# Mutating a minibinder against an Ahniella protein-tyrosine-phosphatase

The target was a protein-tyrosine-phosphatase from Ahniella.

Target sequence: MTEATGTRSLIFVCTGNICRSPLAKVYADQALQQAGMASQFVTDSVGTHAYHQGQAADPRSVQVAQEFQLDLRPHAARRIQPADFQAEFLLVMDHYNLQNLRRMAPPERLGRVKLLMAFAGQPKLEVPDPYTGALDDFRFSFDLIRQGIDGLIKSLQRLHNAGAFD

Starting minibinder sequence: SRKKLTKNLLNSYLINFVVQYEFGSPDYDKMLKLFLKKYPELKEAFEASASFMIEGLKTGDDKLLKEFFEIMMEQYRKVS

In silico complex, binder last:
């Protein structure tokens, strides 16, 4: 069914799947809808580790999302699984996430694991882990996340205009 | 034992190559080599059309990028 419909997944990845990647997932959903590409892409988020398996998003991420009218309350953390490497792109927050995923990925899928900020033209920039910080550190990381996702959507829009999803 | 190439799978490879090239991914050459080894019947079409991808990305001309996809899809239809 998925093969016939052409729906593709975008998976956002951080370490614990409670602070950064849940924010990325819900922002990307809204951005895809606003760009008219919600029928071509689904989003999800995962962690490289199972430290928080089944847990809700960090309350500070929930608050930051709410400031942008985004709802993180349905989120439940999960660790990446082998099937997740079938995603169109796996978008990681930092080099620790990148190294973890590159060790796990099938060789033919390595090119699909990308630092999120590469899409903002900042190929080495990381989205900092705000876990030990204050609410403003969460806002800082989310600002970077939004820039990376806006760049991703722009690239996907170009591909859409070129007929890549026809 | 190679995976059967579908229209959707081909487009997924092509999207990835465009994105990897656009952002200077260190994985581009390796992934392209693996792809062309797995689907050698597409090699000539890729080589004939890669300049459209490159020029389209440099100039922002979506028509050139579209030409790249169309040439690759035309070859896919001939060999599938």
């Amino acid at each position: 069914m998925t093969e016939a419909t052409g729906t593709r997944s975008l998976i956002f990845v951080c370490t614990g799947n409670i602070c950064r990647s849940p924010l990325a997932k819900v922002y990307a959903d809204q951005a895809l809808q606003q760009a008219g590409m919600a029928s071509q892409f689904v989003t999800d988020s995962v962690g490289t580790h199972a430290y928080h398996q089944g847990q809700a998003a960090d309350p500070r991420s929930v608050q930051v999302a709410q400031e942008f009218q985004l709802d993180l309350r349905p989120h439940a953390a999960r660790r990446i699984q082998p099937a997740d490497f079938q995603a169109e792109f796996l978008l990681v927050m930092d080099h620790y996430n990148l190294q973890n995923l590159r060790r796990m990925a099938p060789p033919e899928r390595l090119g699909r694991v990308k630092l999120l900020m590469a899409f903002a033209g900042q190929p080495k920039l990381e989205v900092p882990d705000p876990y030990t910080g204050a609410l403003d550190d969460f806002r800082f990381s989310f600002d970077l996340i939004r820039q990376g996702i806006d760049g991703l959507i722009k690239s996907l829009q170009r591909l859409h205009n070129a007929g890549a999803f026809d | 034992s190679r995976k059967k190439l579908t229209k959707n799978l081909l487009n997924s490879y092509l999207i990835n190559f465009v994105v990897q090239y656009e952002f200077g991914s260190p994985d581009y050459d390796k992934m392209l080599k693996l792809f062309l080894k797995k689907y050698p019947e597409l090699k000539e079409a890729f080589e004939a059309s890669a300049s459209f991808m490159i020029e389209g990305l440099k100039t922002g001309d979506d028509k050139l990028l579209k030409e790249f996809f169309e040439i690759m899809m035309e070859q896919y239809r001939k060999v599938s």

All structures and changes in binding described here were computed, not measured in the lab.

## The end of helix 1 and the face of helix 4

The first mutant, F23Q in binder helix 1, was favored by the calculation. F23 had rested against target A118 and F119. Glutamine kept the A118 contact, gave up F119 and formed a hydrogen bond to target K114. An amide able to reach that lysine probably suited the site better than a nonpolar ring. F23Q was carried forward as the best design so far.

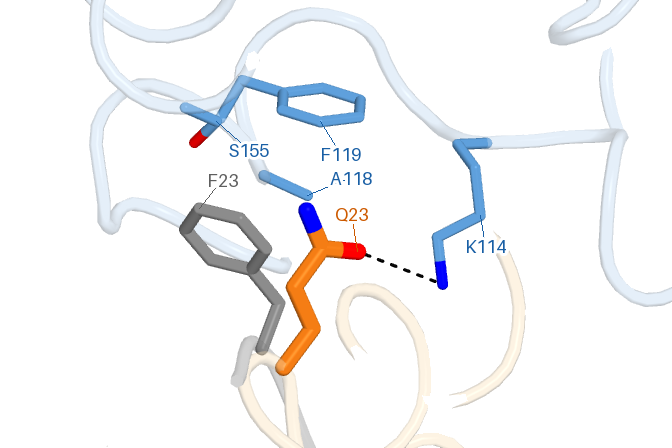
Binder F23Q near target K114, A118, F119 and S155, with the old side chain in gray, the new one in orange and target residues in blue. The close-ups each come from a single predicted structure, whose polar contacts are dashed; the text follows the consensus of the predictions, so the two can differ.

With L65K in binder helix 4, computed binding went down sharply. Lysine touched target A162 as leucine had, and binder I15 gained a contact with target R8. However, target R158 lost both its salt bridge to binder D62 and its hydrogen bond to the backbone of binder G56. A positive charge so near the arginine may have pushed it away from these partners. L65 was retained.

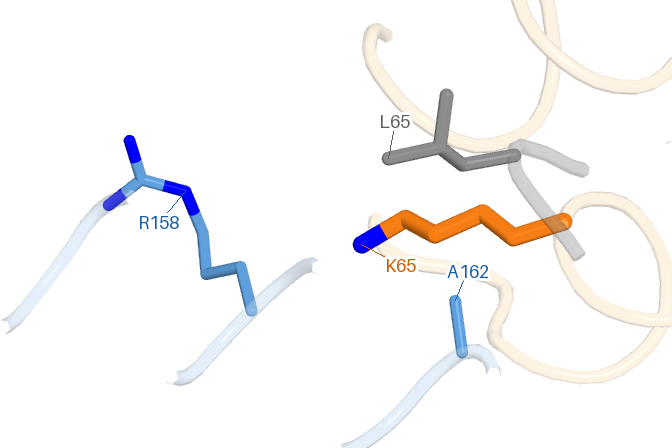
Binder L65K beside target R158 and A162.

F69I, one turn further along the same helix, left predicted binding about the same. The phenylalanine ring had covered target L159, A162 and A164, while the smaller isoleucine reached only the two alanines. Binder I15 again picked up target R8. Isoleucine appeared to be an adequate fit for this nonpolar patch, but it offered no advantage and was not kept.

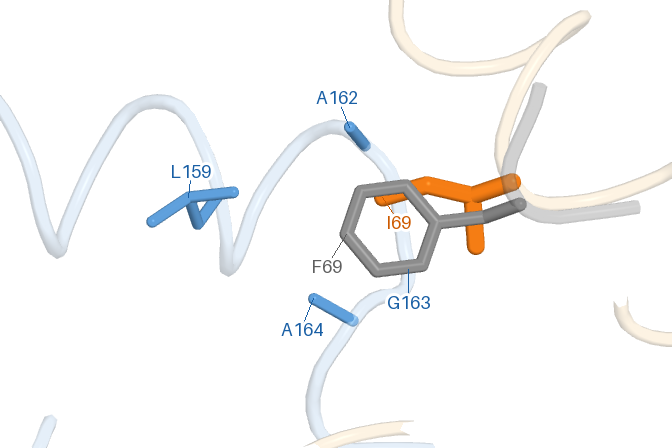
Binder F69I with target L159, A162, G163 and A164.

## Helices 1 and 2

N8K in binder helix 1 brought a predicted gain. Asparagine had only grazed target E3, G6 and R8. Lysine lay against target G6 and R8 and donated a hydrogen bond to the backbone of target T7. Its longer, flexible chain probably made a firmer connection to the target's N-terminal segment. N8K joined F23Q in the best design so far.

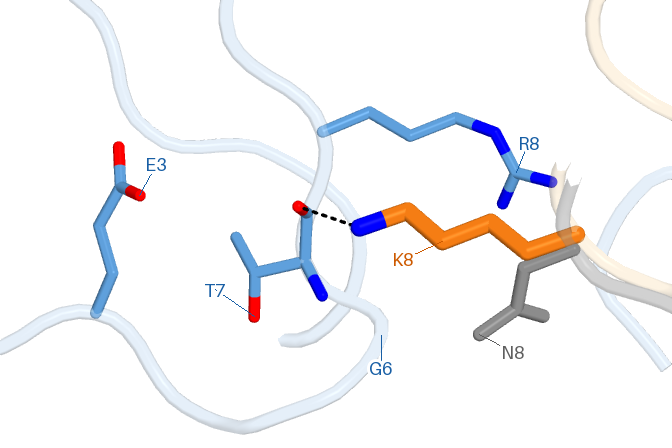
Binder N8K near target E3, G6, T7 and R8.

The binder mutation I15D was strongly disfavored by the calculation. From the middle of helix 1, I15 had contacted target R8 and E88 along with a hydrophobic cluster of F89, L159, A164 and F165. The mutant could not be placed reliably on the target, so its contacts were unknown. Burying a carboxylate among nonpolar groups and next to E88 would be costly, which was the likely cause. The mutation was discarded.

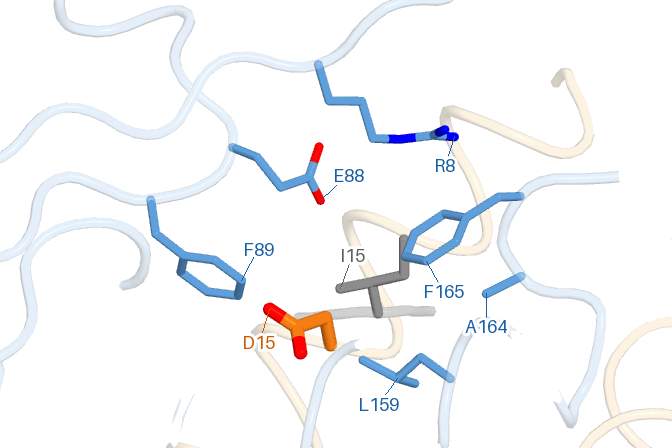
Binder I15D, laid onto the earlier design's pose, with target R8, E88, F89, L159, A164 and F165.

K30Y, in binder helix 2, was predicted to boost binding. The lysine had made no lasting contact with the target, and the tyrosine only brushed target P107. Nearby, binder D27 gained a contact with target G111. Aromatic rings often sit well against proline, but these small changes did not clearly explain the gain. K30Y was added to the best design so far.

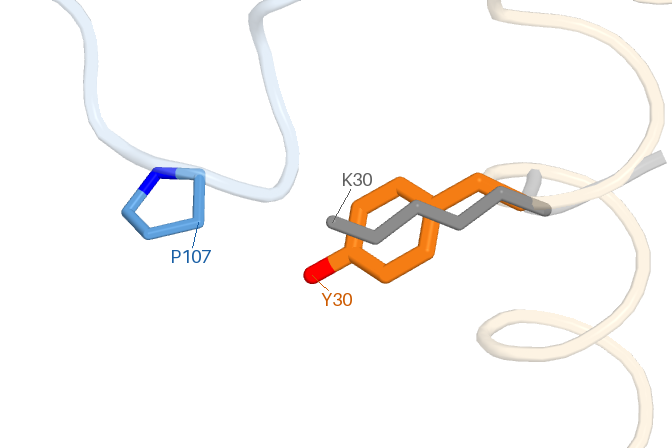
Binder K30Y with target P107.

Computed binding held roughly steady with L9T in binder helix 1. Neither leucine nor threonine engaged the target consistently, so there was presumably little at the interface for the exchange to alter. L9 stayed.

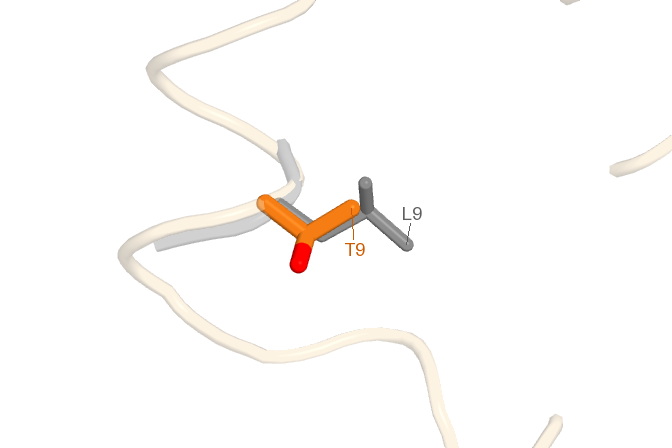
Binder L9T, with no target residue close enough to be drawn.

## Around target R112 and A162

N16W in binder helix 1 gave a large predicted loss. N16 had leaned on target R112. Tryptophan did too, and it also lay against target G111 and hydrogen-bonded to its backbone. New hydrogen bonds linked binder E22 to target S155 and binder D62 to target N161. Against that, binder Q20 lost target G111, and binder K8 lost its packing and backbone hydrogen bond with target R8. The bulky ring may have shifted helix 1, disrupting more than its new contacts repaid. It was not carried forward.

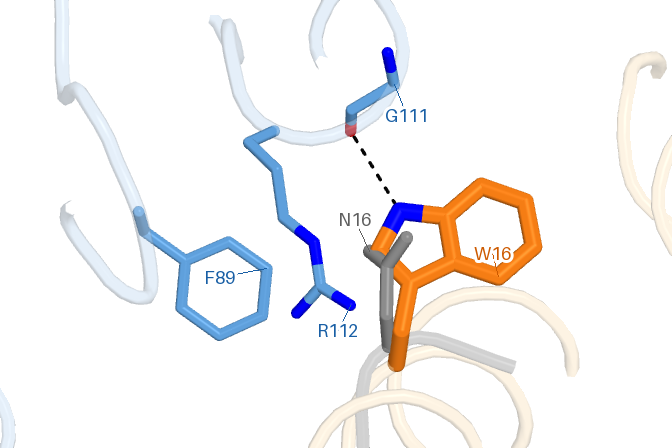
Binder N16W with target F89, G111 and R112.

K66W, in binder helix 4, was predicted to diminish binding. Both side chains touched only target A162, so the large ring found no additional partner. The contacts did not account for the decline, and K66 was kept.

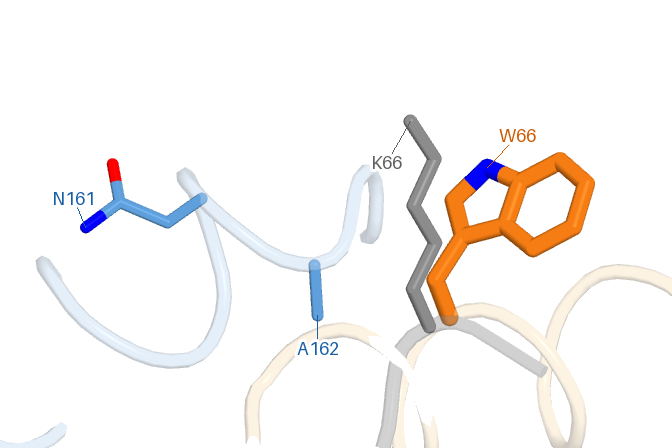
Binder K66W beside target N161 and A162.

The binder mutant N16K was inferior by the score to the best design so far. Lysine kept the contact with target R112 and added G111, while binder S25 gained a hydrogen bond to target K114 and binder M31 reached target L110. Binder Q20 and D27 both lost G111, however, and the backbone hydrogen bond from binder K8 to target R8 disappeared. Like tryptophan, lysine seemed to take G111 at its neighbors' expense, and its charge may have been unwelcome beside R112. The mutation was dropped.

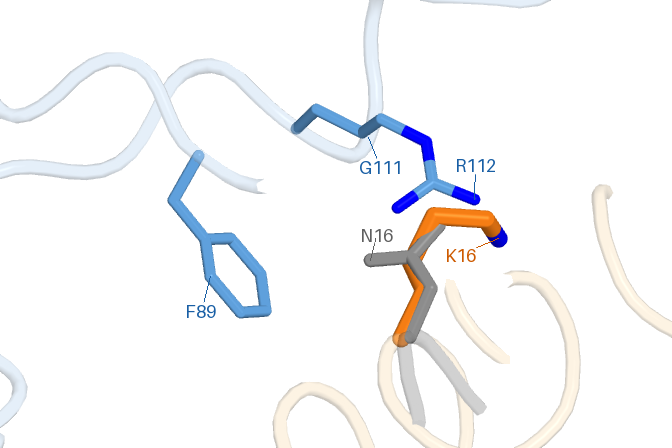
Binder N16K with target F89, G111 and R112.

Computed binding fell steeply with S12V in binder helix 1. Serine had hydrogen-bonded to target E88 and R112, with a further bond from its backbone to R112. Valine, which has no hydroxyl, merely rested on the arginine. Binder K8 also let go of target T7 and R8. New contacts, including a salt bridge from binder K3 to target E108, did not compensate. The charged pair on the target probably needed a small polar partner, and S12 was retained.

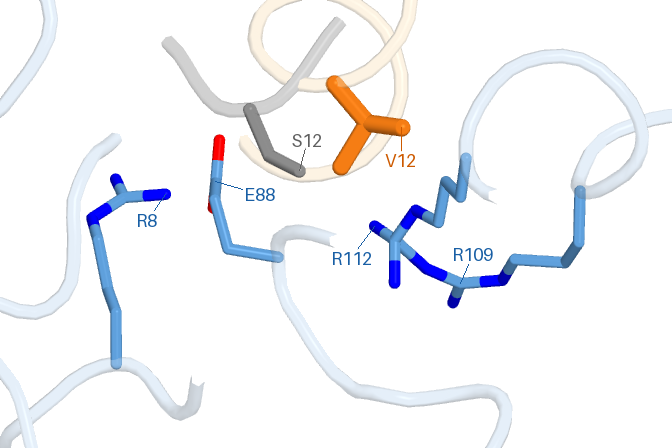
Binder S12V among target R8, E88, R109 and R112.

L65T in binder helix 4 was heavily disfavored by the calculation. In the best design so far, L65 touched target R158 as well as A162, whereas threonine reached only A162. Binder D62 gained a contact with target N161, but helix 1 lost several links: binder K8's backbone hydrogen bond to target R8, binder Q20's contact with target G111 and binder Q23's hydrogen bond to target K114. A shorter, more polar side chain may have changed how the whole binder sat. L65T was set aside.

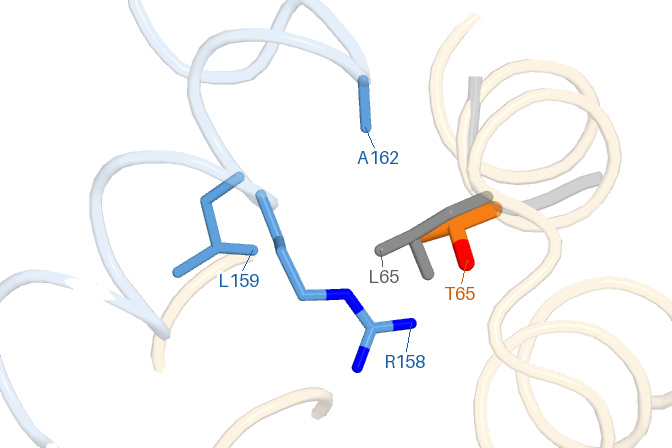
Binder L65T with target R158, L159 and A162.

## Helix 1 against target K114 and F89

The binder mutation Q23N produced a large predicted loss. Shorter than glutamine by a methylene group, asparagine lost the hydrogen bond to target K114 and lay against target A118 and F119, as the original phenylalanine had. Binder E22 gained a hydrogen bond to target S155, while binder K8 lost its hold on target T7 and R8. This suggested that an amide helped here only if it could reach K114. Q23 stayed.

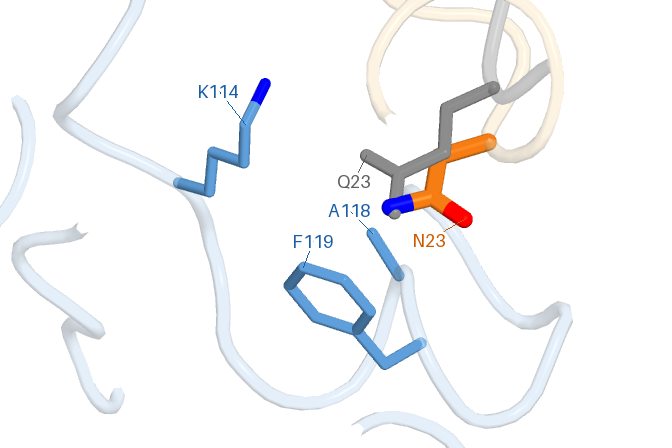
Binder Q23N near target K114, A118 and F119.

With I15Y in the binder, computed binding dropped a long way. In the best design so far, I15 sat against target F89, A164 and F165. Tyrosine kept both phenylalanines, lost A164 and added target E88, L156 and L159. Elsewhere, binder D27 came off target G111 and binder L65 came off target A162. The larger ring and its hydroxyl probably fitted the hydrophobic cluster poorly, despite touching more of it. Isoleucine was kept.

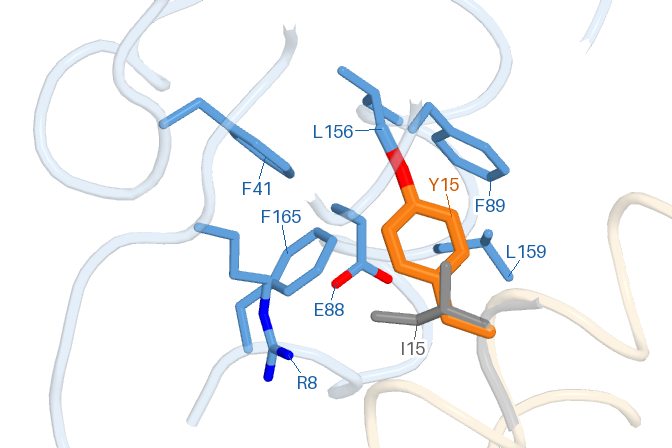
Binder I15Y with target R8, F41, E88, F89, L156, L159 and F165.

## Along the target helix bearing R158

L65I in binder helix 4 was inferior by the score. Isoleucine contacted target R158 and A162 just as leucine had, and the only loss was the backbone hydrogen bond from binder K8 to target R8. The decline was milder than with lysine or threonine, suggesting that nonpolar bulk mattered here and that leucine's particular shape added something further. L65 remained.

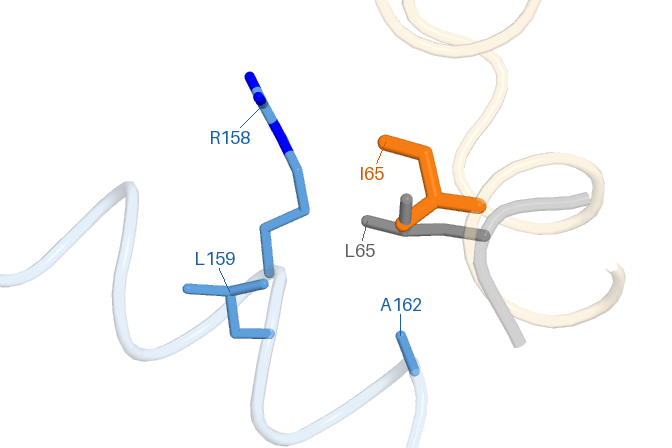
Binder L65I beside target R158, L159 and A162.

E22N in binder helix 1 was predicted to diminish binding. Glutamate had formed a salt bridge with target R158, and the shorter, neutral asparagine found no stable partner on the target. The missing charge pair was the simplest explanation. E22 was retained.

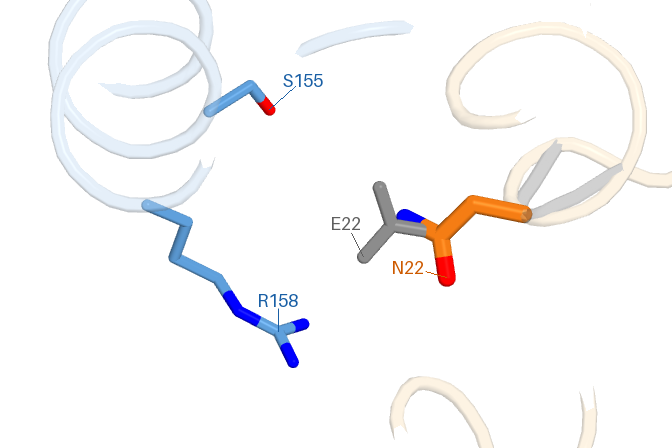
Binder E22N near target S155 and R158.

The calculation strongly disfavored F69L in binder helix 4. Leucine kept target A162 and A164 but lost the ring's contact with target L159. Isoleucine had lost that same contact on an earlier design with little effect, so L159 alone could not explain the result. Side-chain shape or the mutations adopted in between may have mattered. F69 stayed.

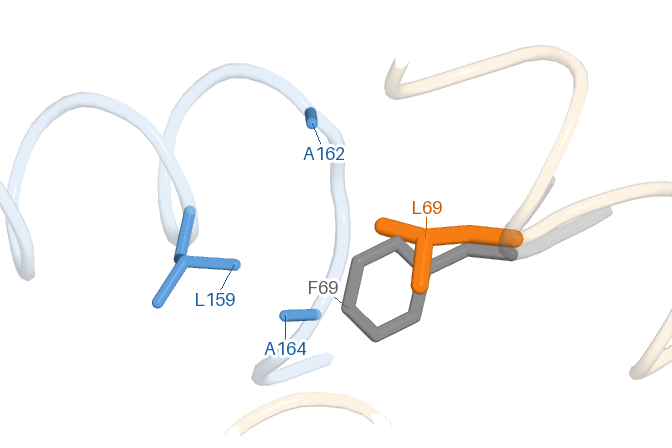
Binder F69L with target L159, A162 and A164.

## Helix 1 beside target E88 and R112

Computed binding went up with N16Q in the binder. Asparagine had touched only target R112. Glutamine kept that contact, lay against target F89 and hydrogen-bonded to both the side chain and the backbone of target E88. Binder I15 also gained a contact with E88, although binder S12 lost its backbone hydrogen bond to R112. The longer neutral amide apparently reached E88 without crowding G111, where tryptophan and lysine had settled. N16Q was carried forward.

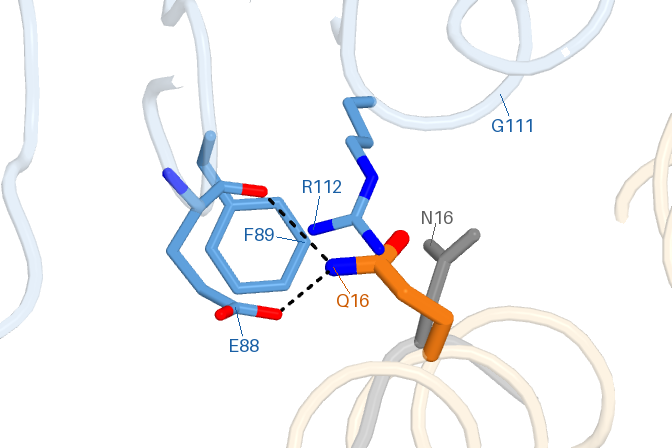
Binder N16Q with target E88, F89, G111 and R112.

## The whole interface

The best design overall combined N8K, N16Q, F23Q and K30Y. Its computed binding was far better than that of the starting design, and its interface was predicted with confidence.

Final minibinder sequence: SRKKLTKKLLNSYLIQFVVQYEQGSPDYDYMLKLFLKKYPELKEAFEASASFMIEGLKTGDDKLLKEFFEIMMEQYRKVS

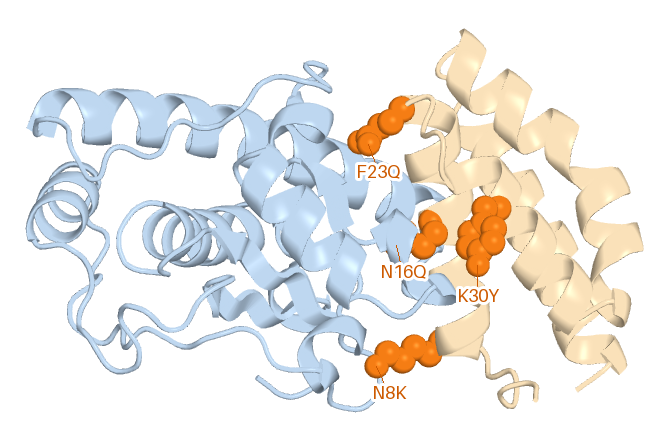
The whole final complex, with the target in pale blue, the binder in pale orange and the side chains that differ from the start as orange spheres.

The predictions favored a hydrophobic center on binder helix 1. Binder I15 sat among target F89, L159, A164 and F165, flanked by binder V18 and V19, which were not varied. On helix 4, leucine was preferred at binder position 65, against target R158 and A162. Phenylalanine suited binder position 69, where isoleucine was tolerated in an earlier design.

Around that center, the predictions favored polar side chains of matching length. These were binder K8 for the target backbone at T7, binder S12 and Q16 for target E88 and R112, and binder Q23 for target K114. Target R158 was paired with acidic binder E22 and D62. Tyrosine was favored at binder position 30, for unclear reasons.

The calculations argued against a charge or a large ring at binder position 15, valine in place of serine at 12, and tryptophan or lysine at 16. They also disfavored asparagine at 22 or 23, every tested replacement of L65, tryptophan at 66 and leucine at 69. Added bulk and extra contacts did not reliably raise predicted binding, which tended to improve when a side chain reached a polar partner and left the neighboring contacts largely intact.